# Designing a minibinder against a MarR family regulator

A tryptophan in an arginine-flanked loop marked the binding site on this target, a bacterial MarR family transcriptional regulator. An 88-residue minibinder met it with a helix, several strands and their connecting loops.

Target sequence: MRLRLERVYEPPPHPDGIRILVDRLWPRGLSKAKAGIDFWAKEVAPSNELRDWYQHELEKWPEFRRRYREELKNNDAAVKELIAKLGNGNATLLFGSRELNHNNAVVLKEYLETLR

Starting binder: MKKYKVKDMDEAFKIYEEYGIGEDAELVADKELSPNFQREALKDKDGNLFLVQQFEDKDGNYYIGVLKLKDKNLSKEELKKLIEKYKN

In silico complex, binder last:
């Protein structure tokens, strides 16, 4: 399995593999077809409390990574469902944040790779 | 504003369609009101304006809301204010 990260608002969708949204809310102004979203894994997204605390303030990145990994560790049901949807093929994790390197999808990809 | 509990966005988009909100609707304004709550103002091809919202409760239930606005002539700035201030 190879995981790619892609911002959901960036056109056009890449054609290869399943495309899974990993944000807690649906991207504004986008249909499923326009965004190329095959599955919405909202339950694996960071809690609303963690998102509100982080607000992409870069000083908070190491603690955000730590706390989100703890949330994932305690969210076995949602993580197992995501893994089943990803399968063994190529996949893309979609996110909405303008912060490309310090977002939830980055942490989630790292977490999933530790489970292999 | 009428609210609907939905399992996924397929159900949500069916409800939008019943209001006449197609995939070609224009996003005019939007705001994240809190981490679990956001609103959008949409304009359809006929110029009708809508408020839509998404909300997730603490138990993880997901809801959408839809309201067709009577006034088709609201400006983007007026819609931004309405999105933030609307009370159901």
């Amino acid at each position: 399995m190879r995981l790619r990260l892609e911002r959901v608002y960036e056109p056009p969708p890449h054609p290869d593999g399943i495309r899974i949204l990993v944000d807690r809310l649906w991207p504004r102004g986008l249909s499923k077809a326009k965004a190329g979203i095959d599955f919405w894994a909202k339950e694996v997204a960071p809690s609303n409390e963690l998102r509100d605390w982080y607000q992409h303030e870069l000083e908070k990145w190491p603690e955000f990574r730590r706390r989100y990994r703890e949330e994932l560790k305690n969210n076995d049901a949602a993580v197992k469902e995501l893994i089943a949807k990803l399968g063994n093929g190529n996949a893309t994790l979609l996110f909405g944040s303008r912060e490309l390197n310090h977002n939830n999808a980055v942490v989630l990809k790292e977490y999933l790779e530790t489970l292999r | 504003m009428k609210k609907y509990k939905v399992k996924d966005m397929d159900e949500a988009f069916k409800i939008y369609e019943e209001y006449g909100i197609g995939e070609d609707a224009e996003l005019v304004a939007d705001k994240e009101l809190s981490p679990n709550f956001q609103r959008e103002a949409l304009k359809d091809k006929d110029g009708n304006l809508f408020l839509v919202q998404q909300f997730e409760d603490k138990d993880g239930n997901y809801y959408i809301g839809v309201l067709k606005l009577k006034d088709k002539n609201l400006s983007k700035e007026e819609l931004k204010k309405l999105i933030e201030k609307y009370k159901n």

The structures and binding effects below were computed, not measured, and are at best reasonable guesses.

In the starting model, binder M9, F13 and Q54 surrounded that tryptophan, target W26, while acidic binder residues faced target R24 and R28. Each trial mutated the incumbent, the best design up to that point, and was compared with it. Mutated positions always belong to the binder, and their contact partners to the target.

## The W26 loop and its margins

In trial 1, the G60K mutation was predicted to spare affinity for the target. G60, in strand 5, had no stable partner, whereas lysine formed a salt bridge with E43. Exposed ion pairs often yield little because water competes for them, which may have applied here. The starting design stayed.

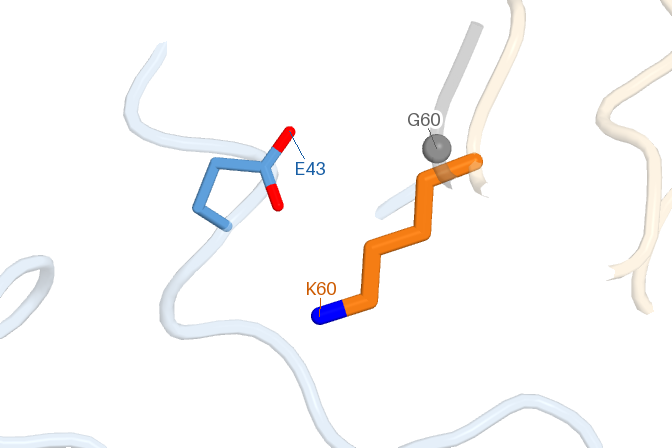
G60K beside target E43, with the old side chain in gray, the new one in orange and target residues in blue. Dashes in these pictures mark polar contacts in a single prediction; the text goes by what most predictions agree on, which may be fewer bonds.

Trial 2 combined E23S/Q54F, which on this prediction would make binding far weaker. Loop residue E23 had rested against S31 and made a backbone hydrogen bond with K34, while Q54 in strand 4 had hydrogen-bonded to the backbone of W26. Phenylalanine's side chain cannot make that bond, but the variant could not be placed reliably, and neither mutation could be blamed alone.

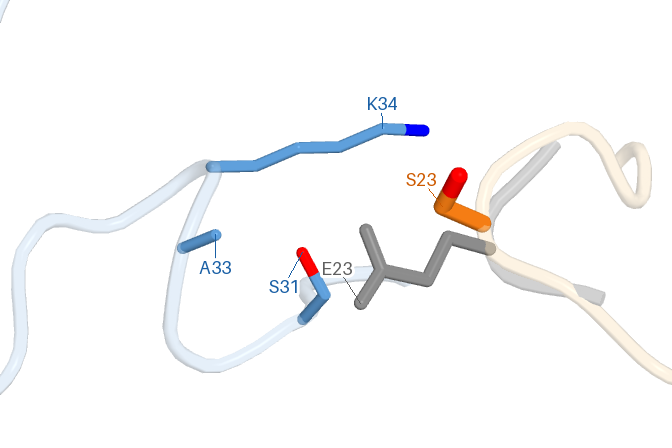
E23S laid onto the earlier design's pose, near target S31, A33 and K34.

For the F37Y variant of trial 3, predicted binding persisted essentially unchanged. Either ring at this strand 3 position only grazed L25, so the added hydroxyl apparently had little to offer. The mutation was not kept.

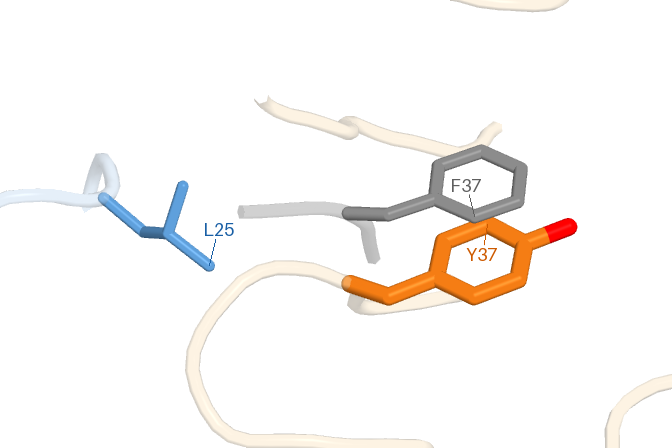
F37Y next to target L25.

Swapped into the incumbent in trial 4, Q54M impaired modelled binding. Glutamine had both leaned on W26 and bonded to its backbone. Methionine has similar reach but no amide, so the lost hydrogen bond was a plausible cause, although the variant's position on the target was uncertain.

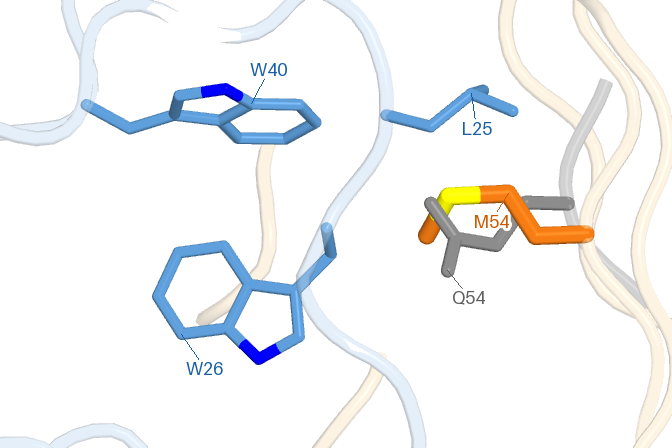
Q54M with target L25, W26 and W40.

In trial 5, the F13I/N36Q mutations were predicted to compromise affinity. F13 in helix 1 had lain against W26 and S31, and loop residue N36 against N48. No dependable complex emerged, and the effect of removing the ring could not be separated from that of lengthening the amide side chain.

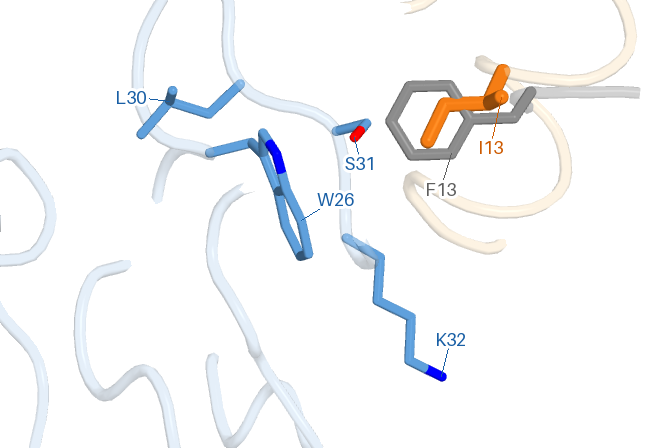
F13I among target W26, L30, S31 and K32.

On the prediction for trial 6, E23L alone would make binding far weaker. The model no longer settled on an arrangement, leaving the fate of the S31 and K34 contacts unknown. A hydrophobic side chain presumably suited this polar, lysine-rich stretch of the target less well than glutamate.

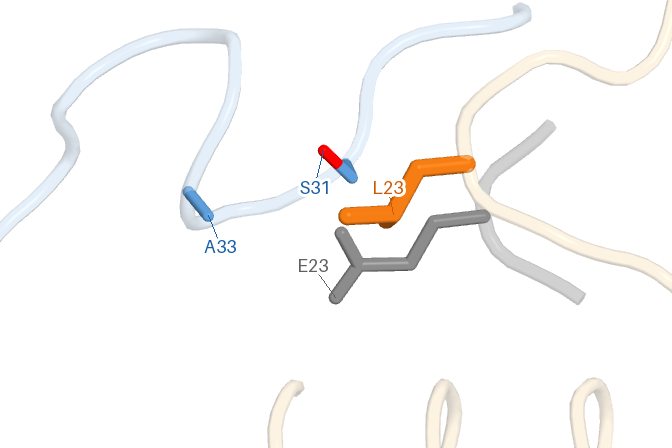
E23L near target S31 and A33.

For the P35A/E40K variant of trial 7, computed binding deteriorated sharply. Loop residue P35 had touched N48 and D52 and made a backbone hydrogen bond with R51, while E40 in strand 3 had sat against R28. Lysine may have repelled that arginine, or alanine loosened the binder's loop, but there was no trustworthy structure to decide between them.

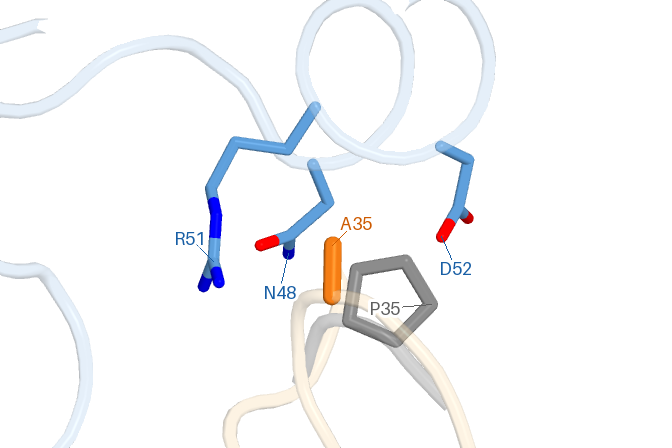
P35A with target N48, R51 and D52.

Introduced into the incumbent in trial 8, D30E impaired predicted binding. D30 in strand 2 had nestled against R28 in a salt bridge. The new geometry was unresolved, but since the charge was conserved, the extra length probably fitted poorly.

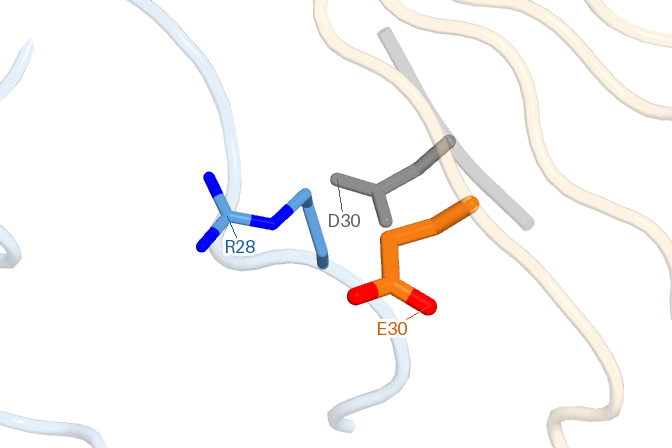
D30E beside target R28.

In trial 9, E23L/N36Y was predicted to compromise affinity severely. It altered the residues facing S31 and N48 and left the binder without a clear placement. E23L had been very damaging by itself, so little could be learned about the tyrosine.

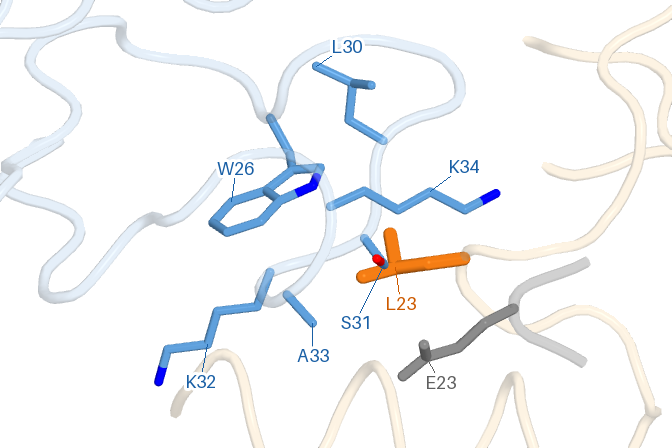
E23L laid onto the earlier design's pose, with target W26 and L30 through K34.

## The binder's sheet against R24 and R28

Trial 10 tested E56D, which on this prediction would make binding far stronger. E56 in strand 4 had formed salt bridges with R24 and K42 but lay close to the like-charged E43. Aspartate kept those bridges and the packing on R24, and added a backbone hydrogen bond with N48. Binder N36 also gained hydrogen bonds to R51, D52 and the N48 backbone, while binder P35 lost touch with D52. The shorter acid probably eased repulsion and let the binder seat better against the target helix. E56D was carried forward.

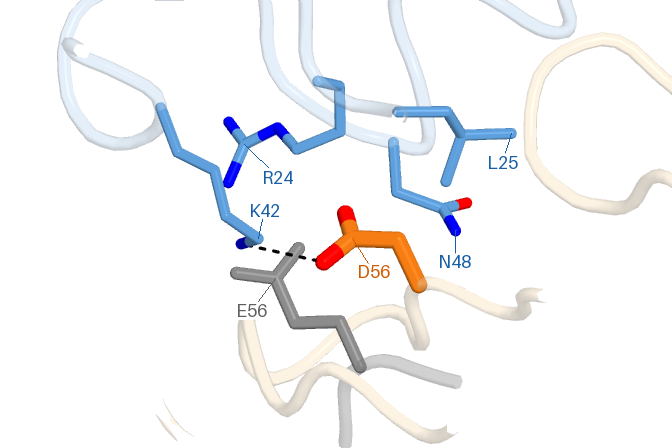
E56D with target R24, L25, K42 and N48.

For the Q38R variant of trial 11, predicted binding improved. Arginine in strand 3 retained glutamine's packing on L25 and hydrogen bond to the W26 backbone, but no longer met R28. Elsewhere, binder K7 gained a backbone hydrogen bond with K42 and binder F13 gained packing around S31 and K32, while binder E23 and D56 shed some contacts. These mixed changes did not clearly explain the gain. Q38R joined the incumbent.

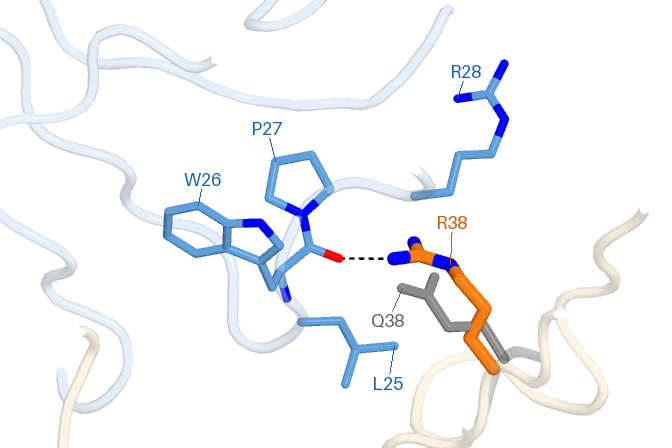
Q38R along target L25, W26, P27 and R28.

## Helix 1 and the sheet around W26 and W40

Swapped into the incumbent in trial 12, F13W greatly impaired modelled binding. Phenylalanine had contacted W26, S31 and K32, whereas tryptophan kept only S31, and contacts near target R24 and N48 were rearranged. The larger ring seemed not to fit the same space.

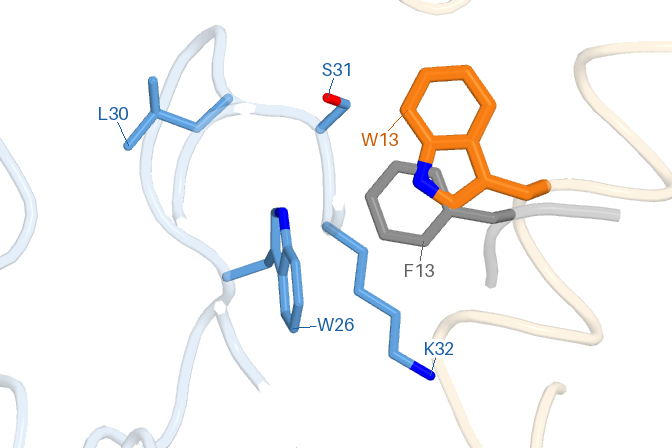
F13W among target W26, L30, S31 and K32.

In trial 13, the E40R/D56I mutations were predicted to compromise affinity heavily. E40 had lain against R28 and bonded to the G29 backbone, and D56 had engaged R24 and N48. Removing acids that faced arginines was a likely cause, but the complex was too uncertain to show it or to apportion blame.

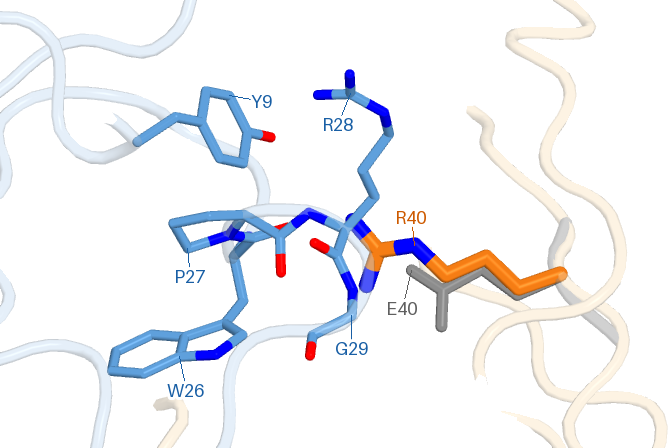
E40R laid onto the earlier design's pose, near target Y9 and W26 through G29.

On the prediction for trial 14, M9L/D56E would make binding far weaker. M9 in helix 1 had spanned a hydrophobic patch of W26, I37 and W40, and the variant gave no reliable contacts for comparison. Undoing E56D might have been enough to cause the loss, so leucine's own effect remained unknown.

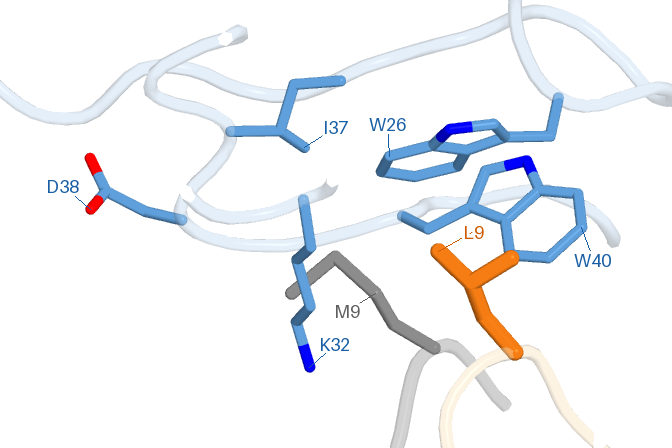
M9L with target W26, K32, I37, D38 and W40.

For the F13Y variant of trial 15, computed binding deteriorated. Tyrosine hydrogen-bonded to the L30 backbone and touched L30 and K32, but left W26 and S31, and binder D10 lost its salt bridge with K32. As with tryptophan, giving up W26 may have cost more than the new contacts returned.

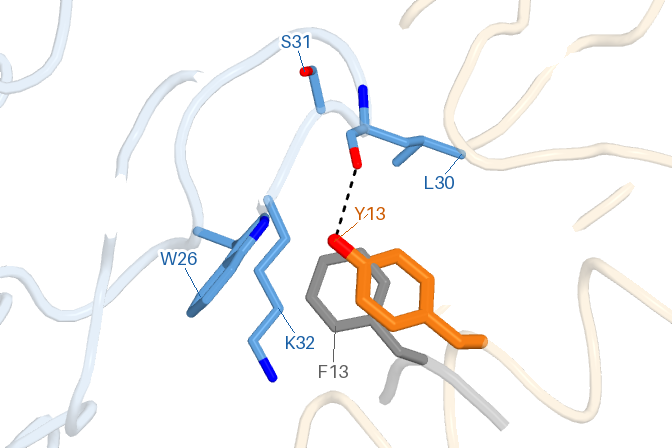
F13Y among target W26, L30, S31 and K32.

Added to the incumbent in trial 16, A12L/G60K greatly boosted predicted binding. A12 in helix 1 had scarcely reached W40, whereas leucine pressed against both W26 and W40. K60 simply kept glycine's backbone hydrogen bond with R24. Binder M9 gained contact with K32 and binder E23 with S31, though some contacts with target N48 and D52 were lost. Better burial of the tryptophans was the likeliest explanation, given that G60K had been neutral earlier, but A12L was never tested alone. Both mutations were kept.

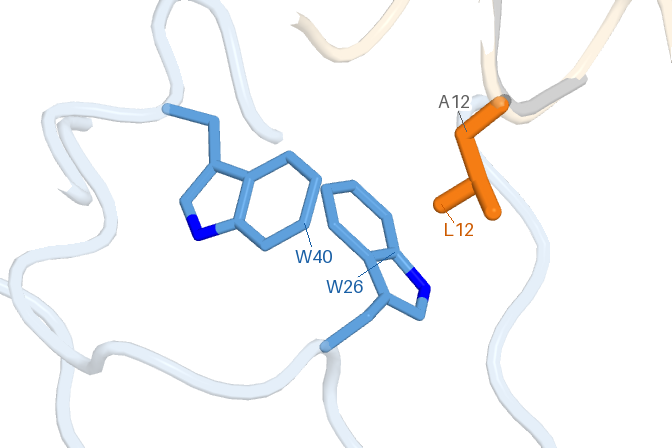
A12L beside target W26 and W40.

## The R24 and N48 side of the site

In trial 17, the D56E mutation was predicted to compromise affinity severely. Aspartate had by then formed salt bridges with both R24 and R51. Glutamate held R24 and hydrogen-bonded to N48 but lost R51. Binder L12 also parted from W40, and binder P35 from R51 and Q55. In keeping with trial 10, one extra methylene appeared to shift how the whole binder sat.

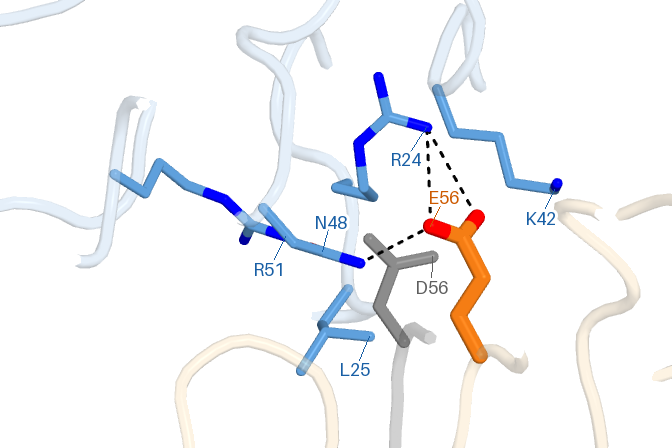
D56E with target R24, L25, K42, N48 and R51.

Trial 18 paired F37R/N61W, which on this prediction would make binding weaker. Arginine only brushed L25, as phenylalanine had, and tryptophan in strand 5 lost asparagine's marginal contact with R24. Binder D59 gained contacts with S47 and N48, while binder K58 left E49 and binder K60 lost its bond with R24. That rearrangement may have mattered, since the mutated residues' own contacts explained little.

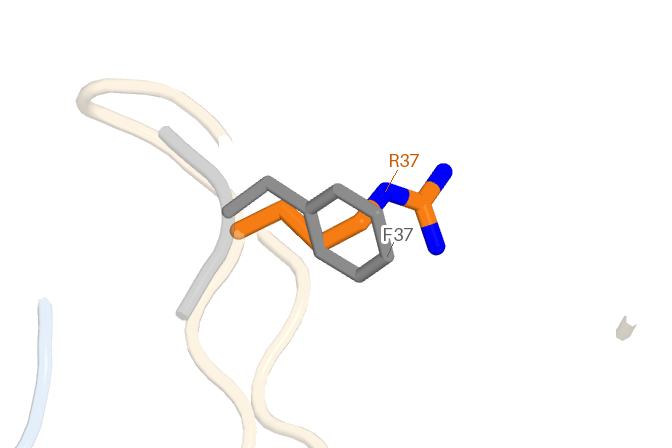
F37R, with no target residue near enough to be drawn.

## The interface as a whole

The best design was that of trial 16, which carried A12L/Q38R/E56D/G60K. It had a confidently modelled interface and was predicted to bind far better than the start.

Final binder: MKKYKVKDMDELFKIYEEYGIGEDAELVADKELSPNFRREALKDKDGNLFLVQQFDDKDKNYYIGVLKLKDKNLSKEELKKLIEKYKN

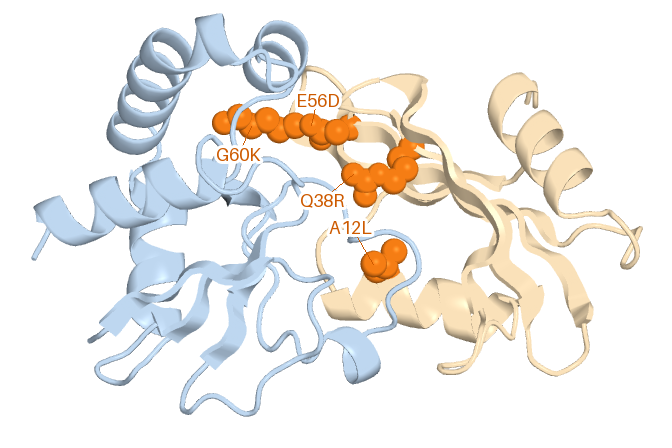
The final complex, with the target in pale blue, the binder in pale orange and side chains that differ from the start as orange spheres.

The predictions favored hydrophobic cover for target W26 and W40, supplied by binder M9, L12 and F13, with binder Y62 also on W40. Position 13 did best as phenylalanine, since the larger aromatics both lost W26. The backbone of target W26 was best served by hydrogen-bonding side chains, glutamine at binder position 54 and arginine at 38.

Around that core, the predictions favored acids of suitable length on the binder: aspartate at 56 for target R24 and R51, aspartate at 30 and glutamate at 40 for target R28, and glutamate at 23 beside target S31. Binder P35 and N36 held the target helix around N48 and R51, although they, like M9 and E40, were only mutated in combinations. Single changes at peripheral binder positions 37 and 60 offered little. The changes to avoid, on these predictions, were lengthening either aspartate, enlarging F13, making position 23 or 54 hydrophobic and, less certainly, placing a positive charge at position 40.